The target was an anti-sigma factor antagonist from an unclassified Streptomyces: MSRSTVDGVDVVSPRGEIDHDTGRLFRAALEATDGWGGGRMVVDLSEVTFMDSTGVNVLVTAHHAALAGGGRLRLAVPRGPVLRVLELVGLDGVIAICPTVEEALAD

The starting binder was a nanobody, numbered sequentially along its chain: QVQLQESGGGLVQAGGSLRLSCVASGRTSSLVTHVWFRQAPGKERKFVAAIFGGITAYAESVKGRFTISRDNAKNTVHLQMNSLKPEDTAVYYCHSTTRGGREQYWGKGTQVTVSS

Computed backbone of the complex, before any changes:
């Protein structure tokens, strides 16, 4: 799990599996950013190998927290299994998914 | 245009239960996500729960105590609140969004007061 700030945008980069065992760590990392309070946030999923309903729950929560504060959350670079989960649950119609971190950072 | 109207708030003793309802009217077919927020006096609005496509999400502070659901009518969203605590005291707002959050709609809120 890593975090950085690029041009006022918080970038959170989880790694490995996001599930019931790791979900609280993932939520805590997102809650610690200014994006949770209405700033701009990117979740870089390029190093995530697995995601279940726990991870989906965290992303939905973070997205709506950002919107309520006037900010936004975007997802970047979900890979095979993770992309399929996002598409299956319809999250790709709710949260912007970008093919690169650079696109996710853009205005 | 969409209008959201909350109901079901009130005064309840700690440990009690309330069920909030949010009825959407107008051009509701474009709405994809329904959310409850709450705002305590002097504080910012905080996420409580969301539902979309049968998927639910909860703030950690309410997980296990609150349940968001949507009626078969599709125009009404509920928040079942159990084991209420004084810190749950707030105005509860219904919030709905279109795809990607392009349009956002807010209700006027319903007061929930939990006495010790």
């Amino acid at each position: 799990m890593s975090r950085s700030t690029v041009d006022g945008v918080d970038v959170v980069s989880p790694r490995g599996e996001i599930d019931h065992d790791t979900g609280r760590l993932f939520r805590a990392a997102l809650e610690a950013t200014d994006g949770w309070g209405g700033g701009r946030m990117v979740v870089d999923l390029s190093e995530v190998t697995f995601m279940d309903s726990t991870g989906v729950n965290v992303l939905v929560t973070a997205h709506h927290a950002a919107l309520a504060g006037g900010g936004r959350l975007r997802l970047a670079v979900p890979r095979g299994p993770v992309l399929r989960v996002l598409e299956l649950v319809g999250l790709d119609g709710v949260i912007a998914i970008c093919p690169t971190v650079e696109e996710a950072l853009a205005d | 245009q969409v209008q959201l109207q909350e109901s079901g708030g009130g005064l309840v003793q700690a440990g009690g239960s309330l069920r909030l309802s949010c009825v959407a009217s107008g051009r509701t077919s474009s709405l994809v996500t329904h959310v409850w927020f709450r705002q305590a006096p002097g504080k910012e609005r905080k996420f409580v729960a969301a539902i979309f496509g049968g998927i639910t999400a909860y703030a950690e502070s309410v997980k296990g105590r609150f349940t968001i659901s949507r009626d078969n009518a599709k125009n009404t969203v509920h928040l079942q609140m159990n084991s209420l605590k004084p810190e749950d005291t707030a105005v509860y707002y219904c919030h709905s969004t279109t795809r990607g959050g392009r349009e956002q709609y807010w209700g006027k809120g319903t007061q929930v007061t939990v006495s010790s």

All structures and binding outcomes here were estimated by computation, and none was measured.

Round 1 put isoleucine in place of Phe52 in the binder's CDR2. The starting design, which served as the template, had no reliable pose from which to read contacts. With isoleucine there, the binder was predicted to underperform the template. Its pose was also uncertain, leaving the loss unexplained.

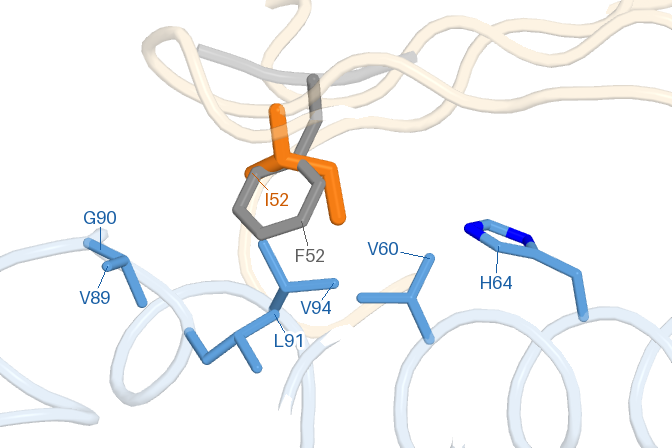
Isoleucine (orange) in place of Phe52 (gray), with target residues including Val60, Leu91 and Val94 in blue. Each close-up shows one of several predicted models, with close polar atoms joined by dashes; some don't hold up in repeat predictions, and the text doesn't count them.

Round 2 tried glutamate in place of the same Phe52. Predicted affinity was compromised. Again, no dependable pose emerged to suggest why.

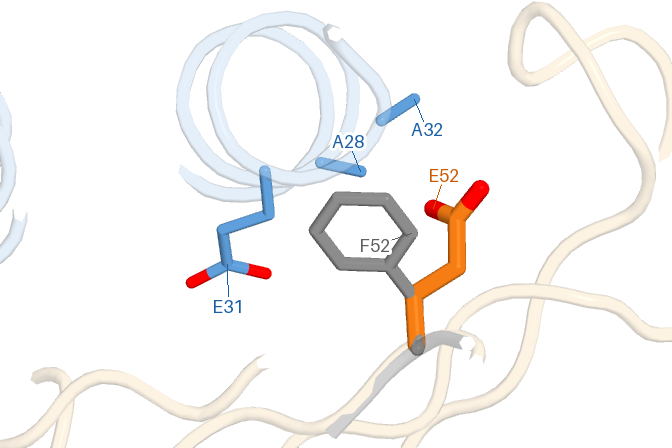
Glutamate in place of Phe52, with target Ala28, Glu31 and Ala32 and the old binder laid onto the new pose.

Round 3 edited CDR3, with glutamine in place of Arg99 and leucine in place of Gly101. Modelling suggested poorer binding, and the binder still could not be placed with confidence.

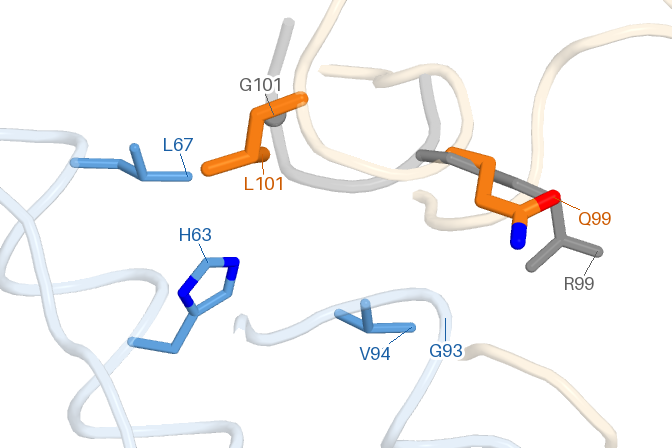
Glutamine in place of Arg99 and leucine in place of Gly101, with target His63, Leu67, Gly93 and Val94.

Round 4 put glutamate in place of Thr33 in CDR1, whose contacts were likewise unknown. The variant was predicted to be strongly affinity-enhancing and became the template. In a now well-defined pose, Glu33 hydrogen-bonded to target His63 and His64 and lay against target Val94. A carboxylate able to reach both neighbouring histidines probably anchored the binder on their helix.

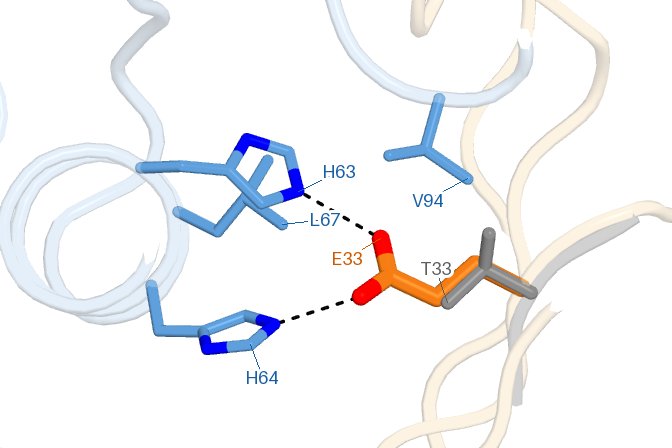
Glutamate in place of Thr33, with target His63, His64 and Val94 and the old binder laid onto the new pose.

Round 5 tried serine in place of Thr97, a CDR3 residue without steady target contact. Engagement was expected to be roughly preserved, and the edit was not kept. Ser97 made no lasting contact either, although binder Arg99 gained a hydrogen bond to the backbone of target Asp92.

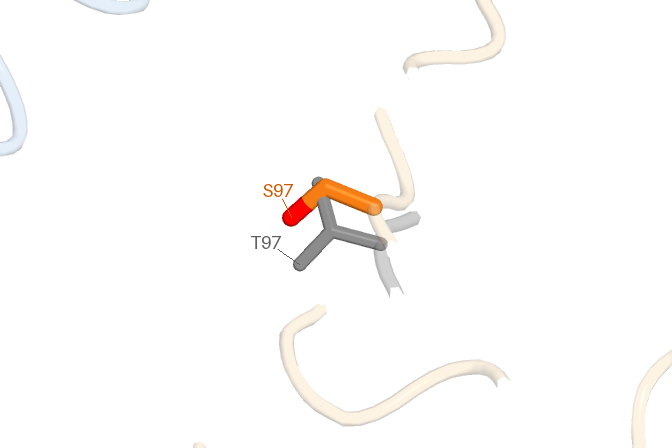
Serine in place of Thr97, with no target residue near enough to draw.

Round 6 put glutamine in place of Glu33, the histidines' partner, and tyrosine in place of Gly100 in CDR3, which shared a backbone hydrogen bond with target Gly93. With both, the binder fell far below the template in predicted binding. Gln33 still bonded to both histidines but left target Val94, while Tyr100 rested on target Gly93 and Ala96 without the backbone bond. Losing either the charge or that bond could have been responsible.

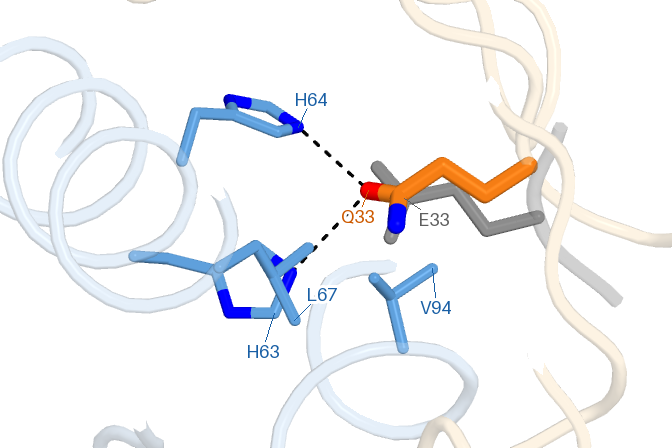
Glutamine in place of Glu33, with target His63, His64 and Val94.

Round 7 put leucine in place of Ala50, a CDR2 residue lying against target His64. Predicted affinity was severely compromised. The pose became uncertain, suggesting too little room for a branched side chain beside the histidine.

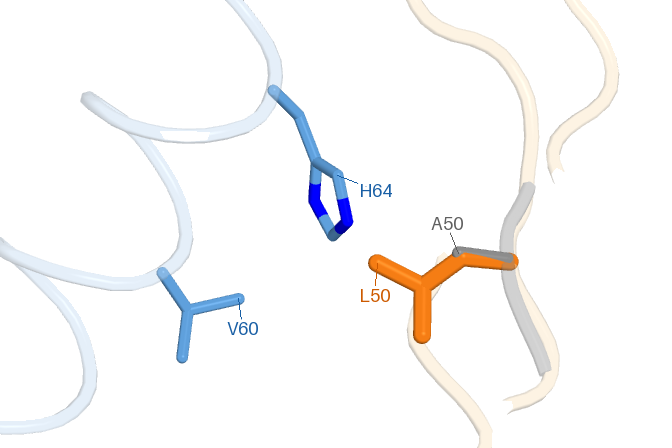
Leucine in place of Ala50, laid onto the earlier pose, with target Val60 and His64.

Round 8 combined glutamine in place of that same Ala50 with isoleucine in place of Gln104, a CDR3 residue that grazed target Leu67 and Gly71. The calculations pointed to much poorer binding. No reliable pose remained, consistent with crowding at position 50, though the edits were not separated.

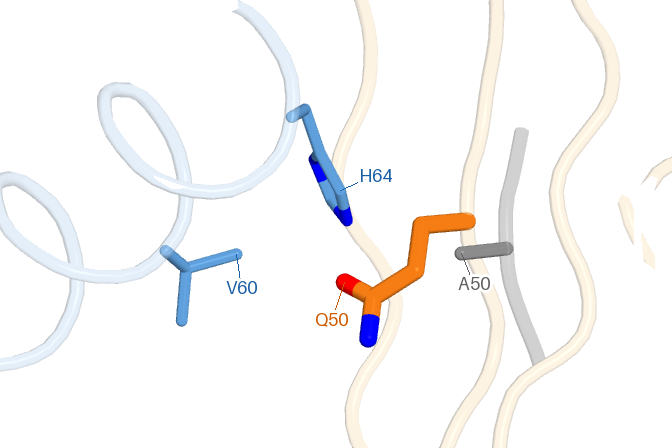
Glutamine in place of Ala50, with target Val60 and His64.

Round 9 put serine in place of Thr97, which lacked steady contact, and glutamate in place of the peripheral Gln104. The variant was computed to be affinity-enhancing, and both edits entered the template. Ser97 stayed unengaged and Glu104 only brushed target Leu67. Since serine alone had been neutral, the glutamate or the pairing probably helped, but the contacts did not show how.

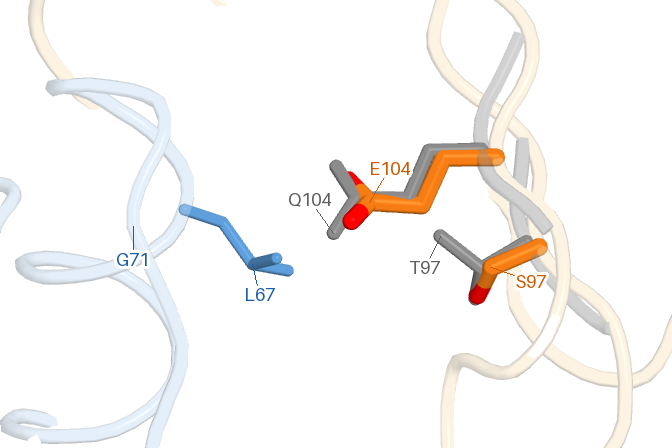
Serine in place of Thr97 and glutamate in place of Gln104, with target Leu67 and Gly71.

Round 10 put proline in place of the histidine-bound Glu33 and tyrosine in place of Phe52, which now sat against target Leu91 and Val94. Engagement was expected to be greatly impaired. The binder lost its defined pose, plausibly because proline cannot supply glutamate's hydrogen bonds, though tyrosine may have contributed.

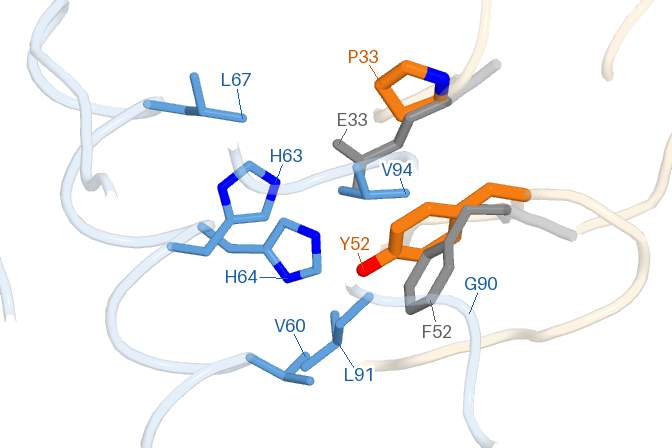
Proline in place of Glu33 and tyrosine in place of Phe52, laid onto the earlier pose, with target His63, His64, Leu91 and Val94.

Round 11 tried methionine in place of Gly101, which lightly touched target Val94. With this edit, the binder was predicted to roughly match the template, which was retained. Met101 reached target His63 and Leu67, but the extra packing brought no evident benefit.

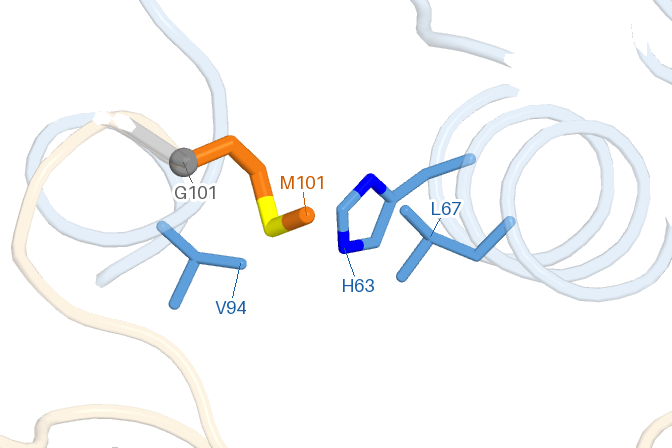
Methionine in place of Gly101, with target His63, Leu67 and Val94.

Round 12 put tyrosine in place of Arg99, which leaned on target Gly93, and glutamine in place of Glu104, at the edge of target Leu67. Predicted affinity was essentially unaltered, and neither edit was kept. Tyr99 covered target Gly93 through Ala96 and hydrogen-bonded to the target backbone at Ile97, as Gln104 did at Gly71. Binder Gly100 switched its backbone bond to target Val94, binder Trp106 met target Ala68, and binder Arg102 approached target Arg74. Repulsion between those arginines, or the loss of Glu104, may have offset the gains.

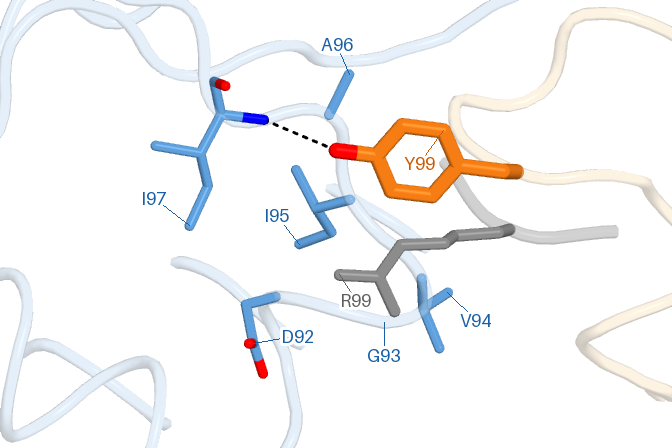
Tyrosine in place of Arg99, with target Asp92 through Ile97.

Round 13 put alanine in place of Ile55, a CDR2 residue resting on target Val89, and serine in place of Gly101, which skimmed target Val94. The variant was modelled as affinity-lowering. Ala55 still met Val89, and Ser101 just reached target Leu67. The smaller alanine may have buried less hydrophobic surface, although serine could have shared the blame.

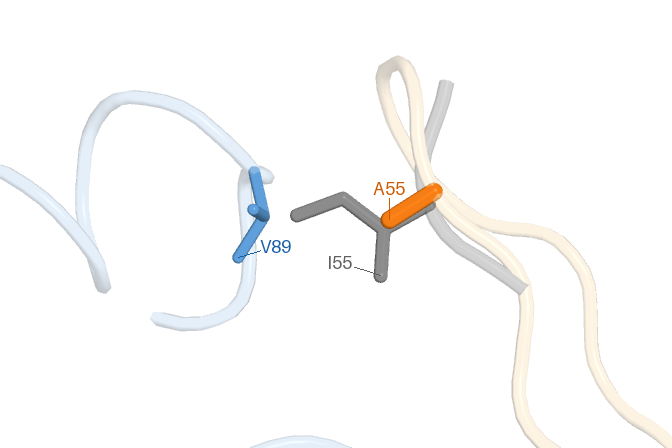
Alanine in place of Ile55, with target Val89 and the old binder laid onto the new pose.

Round 14 put asparagine in place of His95, a CDR3 residue grazing target Leu67, and valine in place of Gly100, the backbone partner of target Gly93. Engagement was expected to be impaired. Asn95 had no steady contact, while Val100 kept the bond and pressed against Gly93. The pose shifted, bringing binder Phe47 onto target Thr61, and binder Phe52 and Ala57 onto target Val60. Binder Glu33 and Arg45 lost hydrogen bonds to target His63 and Ala68 respectively, and binder Phe37 left target Leu67, which likely outweighed the new packing.

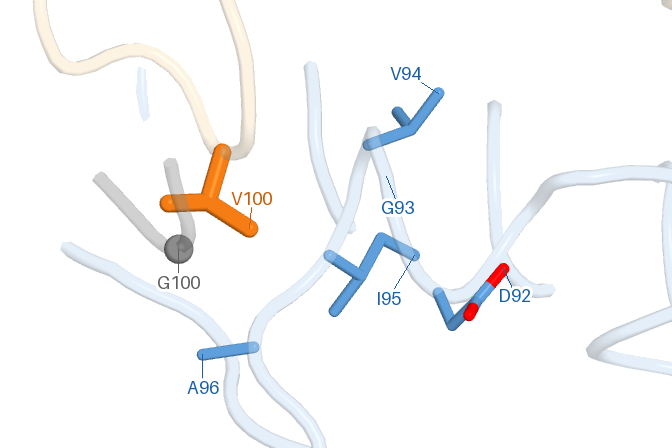
Valine in place of Gly100, with target Asp92 through Ala96.

Round 15 paired asparagine in place of Val32, a CDR1 residue brushing target Gly93, with glutamine in place of Ala50, beside target His64. Modelling suggested far poorer binding. Asn32 hydrogen-bonded to the Gly93 backbone and Gln50 lay against His64, but binder Glu33 lost its bond to that histidine, and binder Phe52 traded target Leu91 for Gly93. Crowding at position 50 was again a plausible cause.

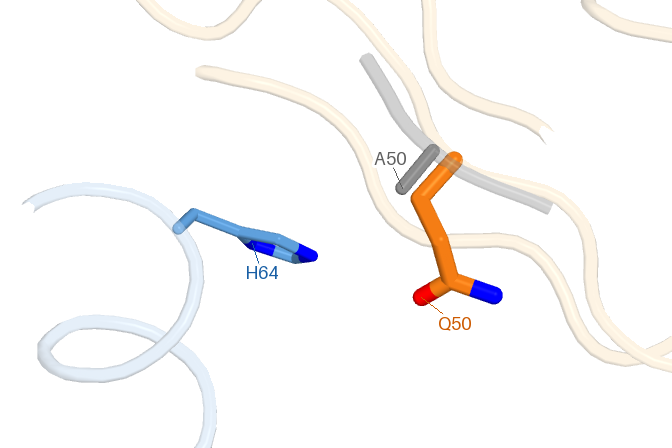
Glutamine in place of Ala50, with target His64.

Round 16 put tryptophan in place of Phe52, which contacted target Leu91 and Val94, and arginine in place of Gly54, a CDR2 residue with no regular partner. With these edits, the binder was predicted to outperform the template, and it took over that role. Trp52 kept both contacts, added target Val60 and Gly90, and hydrogen-bonded to the backbone of target Val89, while Arg54 found no steady contact. The broad indole and its NH donor probably suited this hydrophobic patch, though neither edit was tested alone.

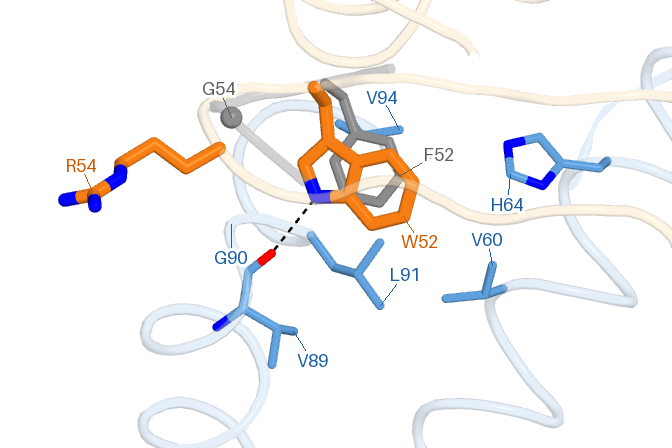
Tryptophan in place of Phe52 and arginine in place of Gly54, with target Val60, Val89, Gly90, Leu91 and Val94.

Round 17 put asparagine in place of Ala50 and leucine in place of Gly100, which met target His64 and Gly93 respectively. Predicted affinity was heavily compromised. Asn50 hydrogen-bonded to His64, and Leu100 kept the backbone bond while covering target Gly93 through Ile95. However, binder Glu33 lost its bond to target His63, suggesting that added bulk at either position had disturbed the anchor.

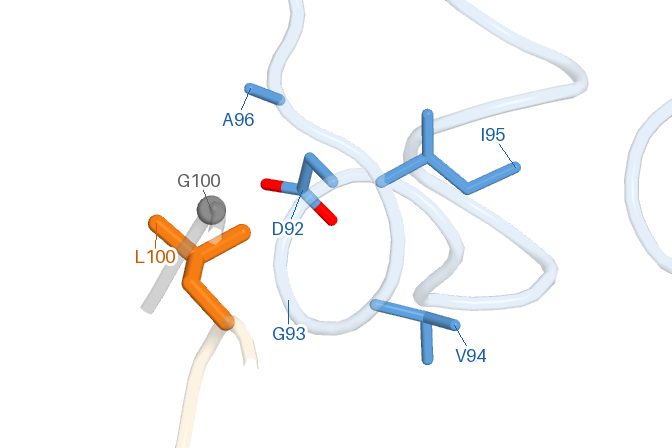
Leucine in place of Gly100, with target Asp92 through Ala96.

Round 18 put methionine in place of Trp52, which spanned the hydrophobic patch, and glutamate in place of Thr98, a CDR3 residue without lasting contact. The calculations indicated poorer binding. Met52 touched only target His64 and Val94, and Glu98 stayed unengaged. Losing the indole's packing and hydrogen bond was a likely cause, though the added charge could also have mattered.

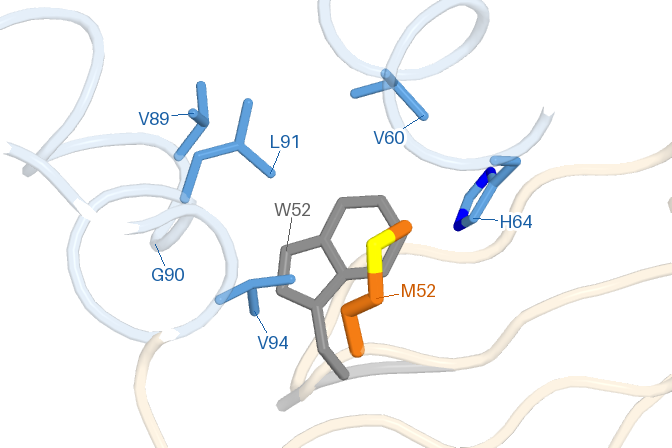
Methionine in place of Trp52, with target Val60, His64, Val89, Leu91 and Val94.

The best design came from round 16 and carried Glu33, Trp52, Arg54, Ser97 and Glu104. Its interface was confidently modelled, and it was predicted to bind far better than the start: QVQLQESGGGLVQAGGSLRLSCVASGRTSSLVEHVWFRQAPGKERKFVAAIWGRITAYAESVKGRFTISRDNAKNTVHLQMNSLKPEDTAVYYCHSSTRGGREEYWGKGTQVTVSS

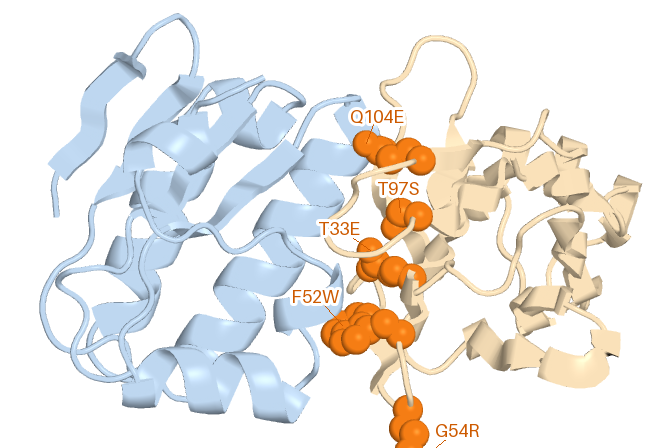
The final complex, with the target pale blue, the binder pale orange and side chains that differ from the start as orange spheres.

Above all, the predictions favoured glutamate at binder position 33, hydrogen-bonded to both target His63 and His64, with a small alanine at position 50 beside His64. They also favoured a large aromatic at position 52, preferably tryptophan, over target Val60, Gly90, Leu91 and Val94, and a hydrophobic isoleucine at position 55 on target Val89. In CDR3, Gly100 and Arg99 held target Gly93, and His95 met target Leu67. The unedited framework completed the interface, with Phe37 on target Leu67 and Ala68, Arg45 bonded to the Ala68 backbone, and Phe47 on target His64.

The predictions disfavoured every variant that replaced Glu33, enlarged Ala50 or gave Gly100 a side chain, although most of those edits came in pairs. Extra contacts from CDR3 brought no predicted gain, and new contacts never made up for losing one of Glu33's bonds to the target histidines.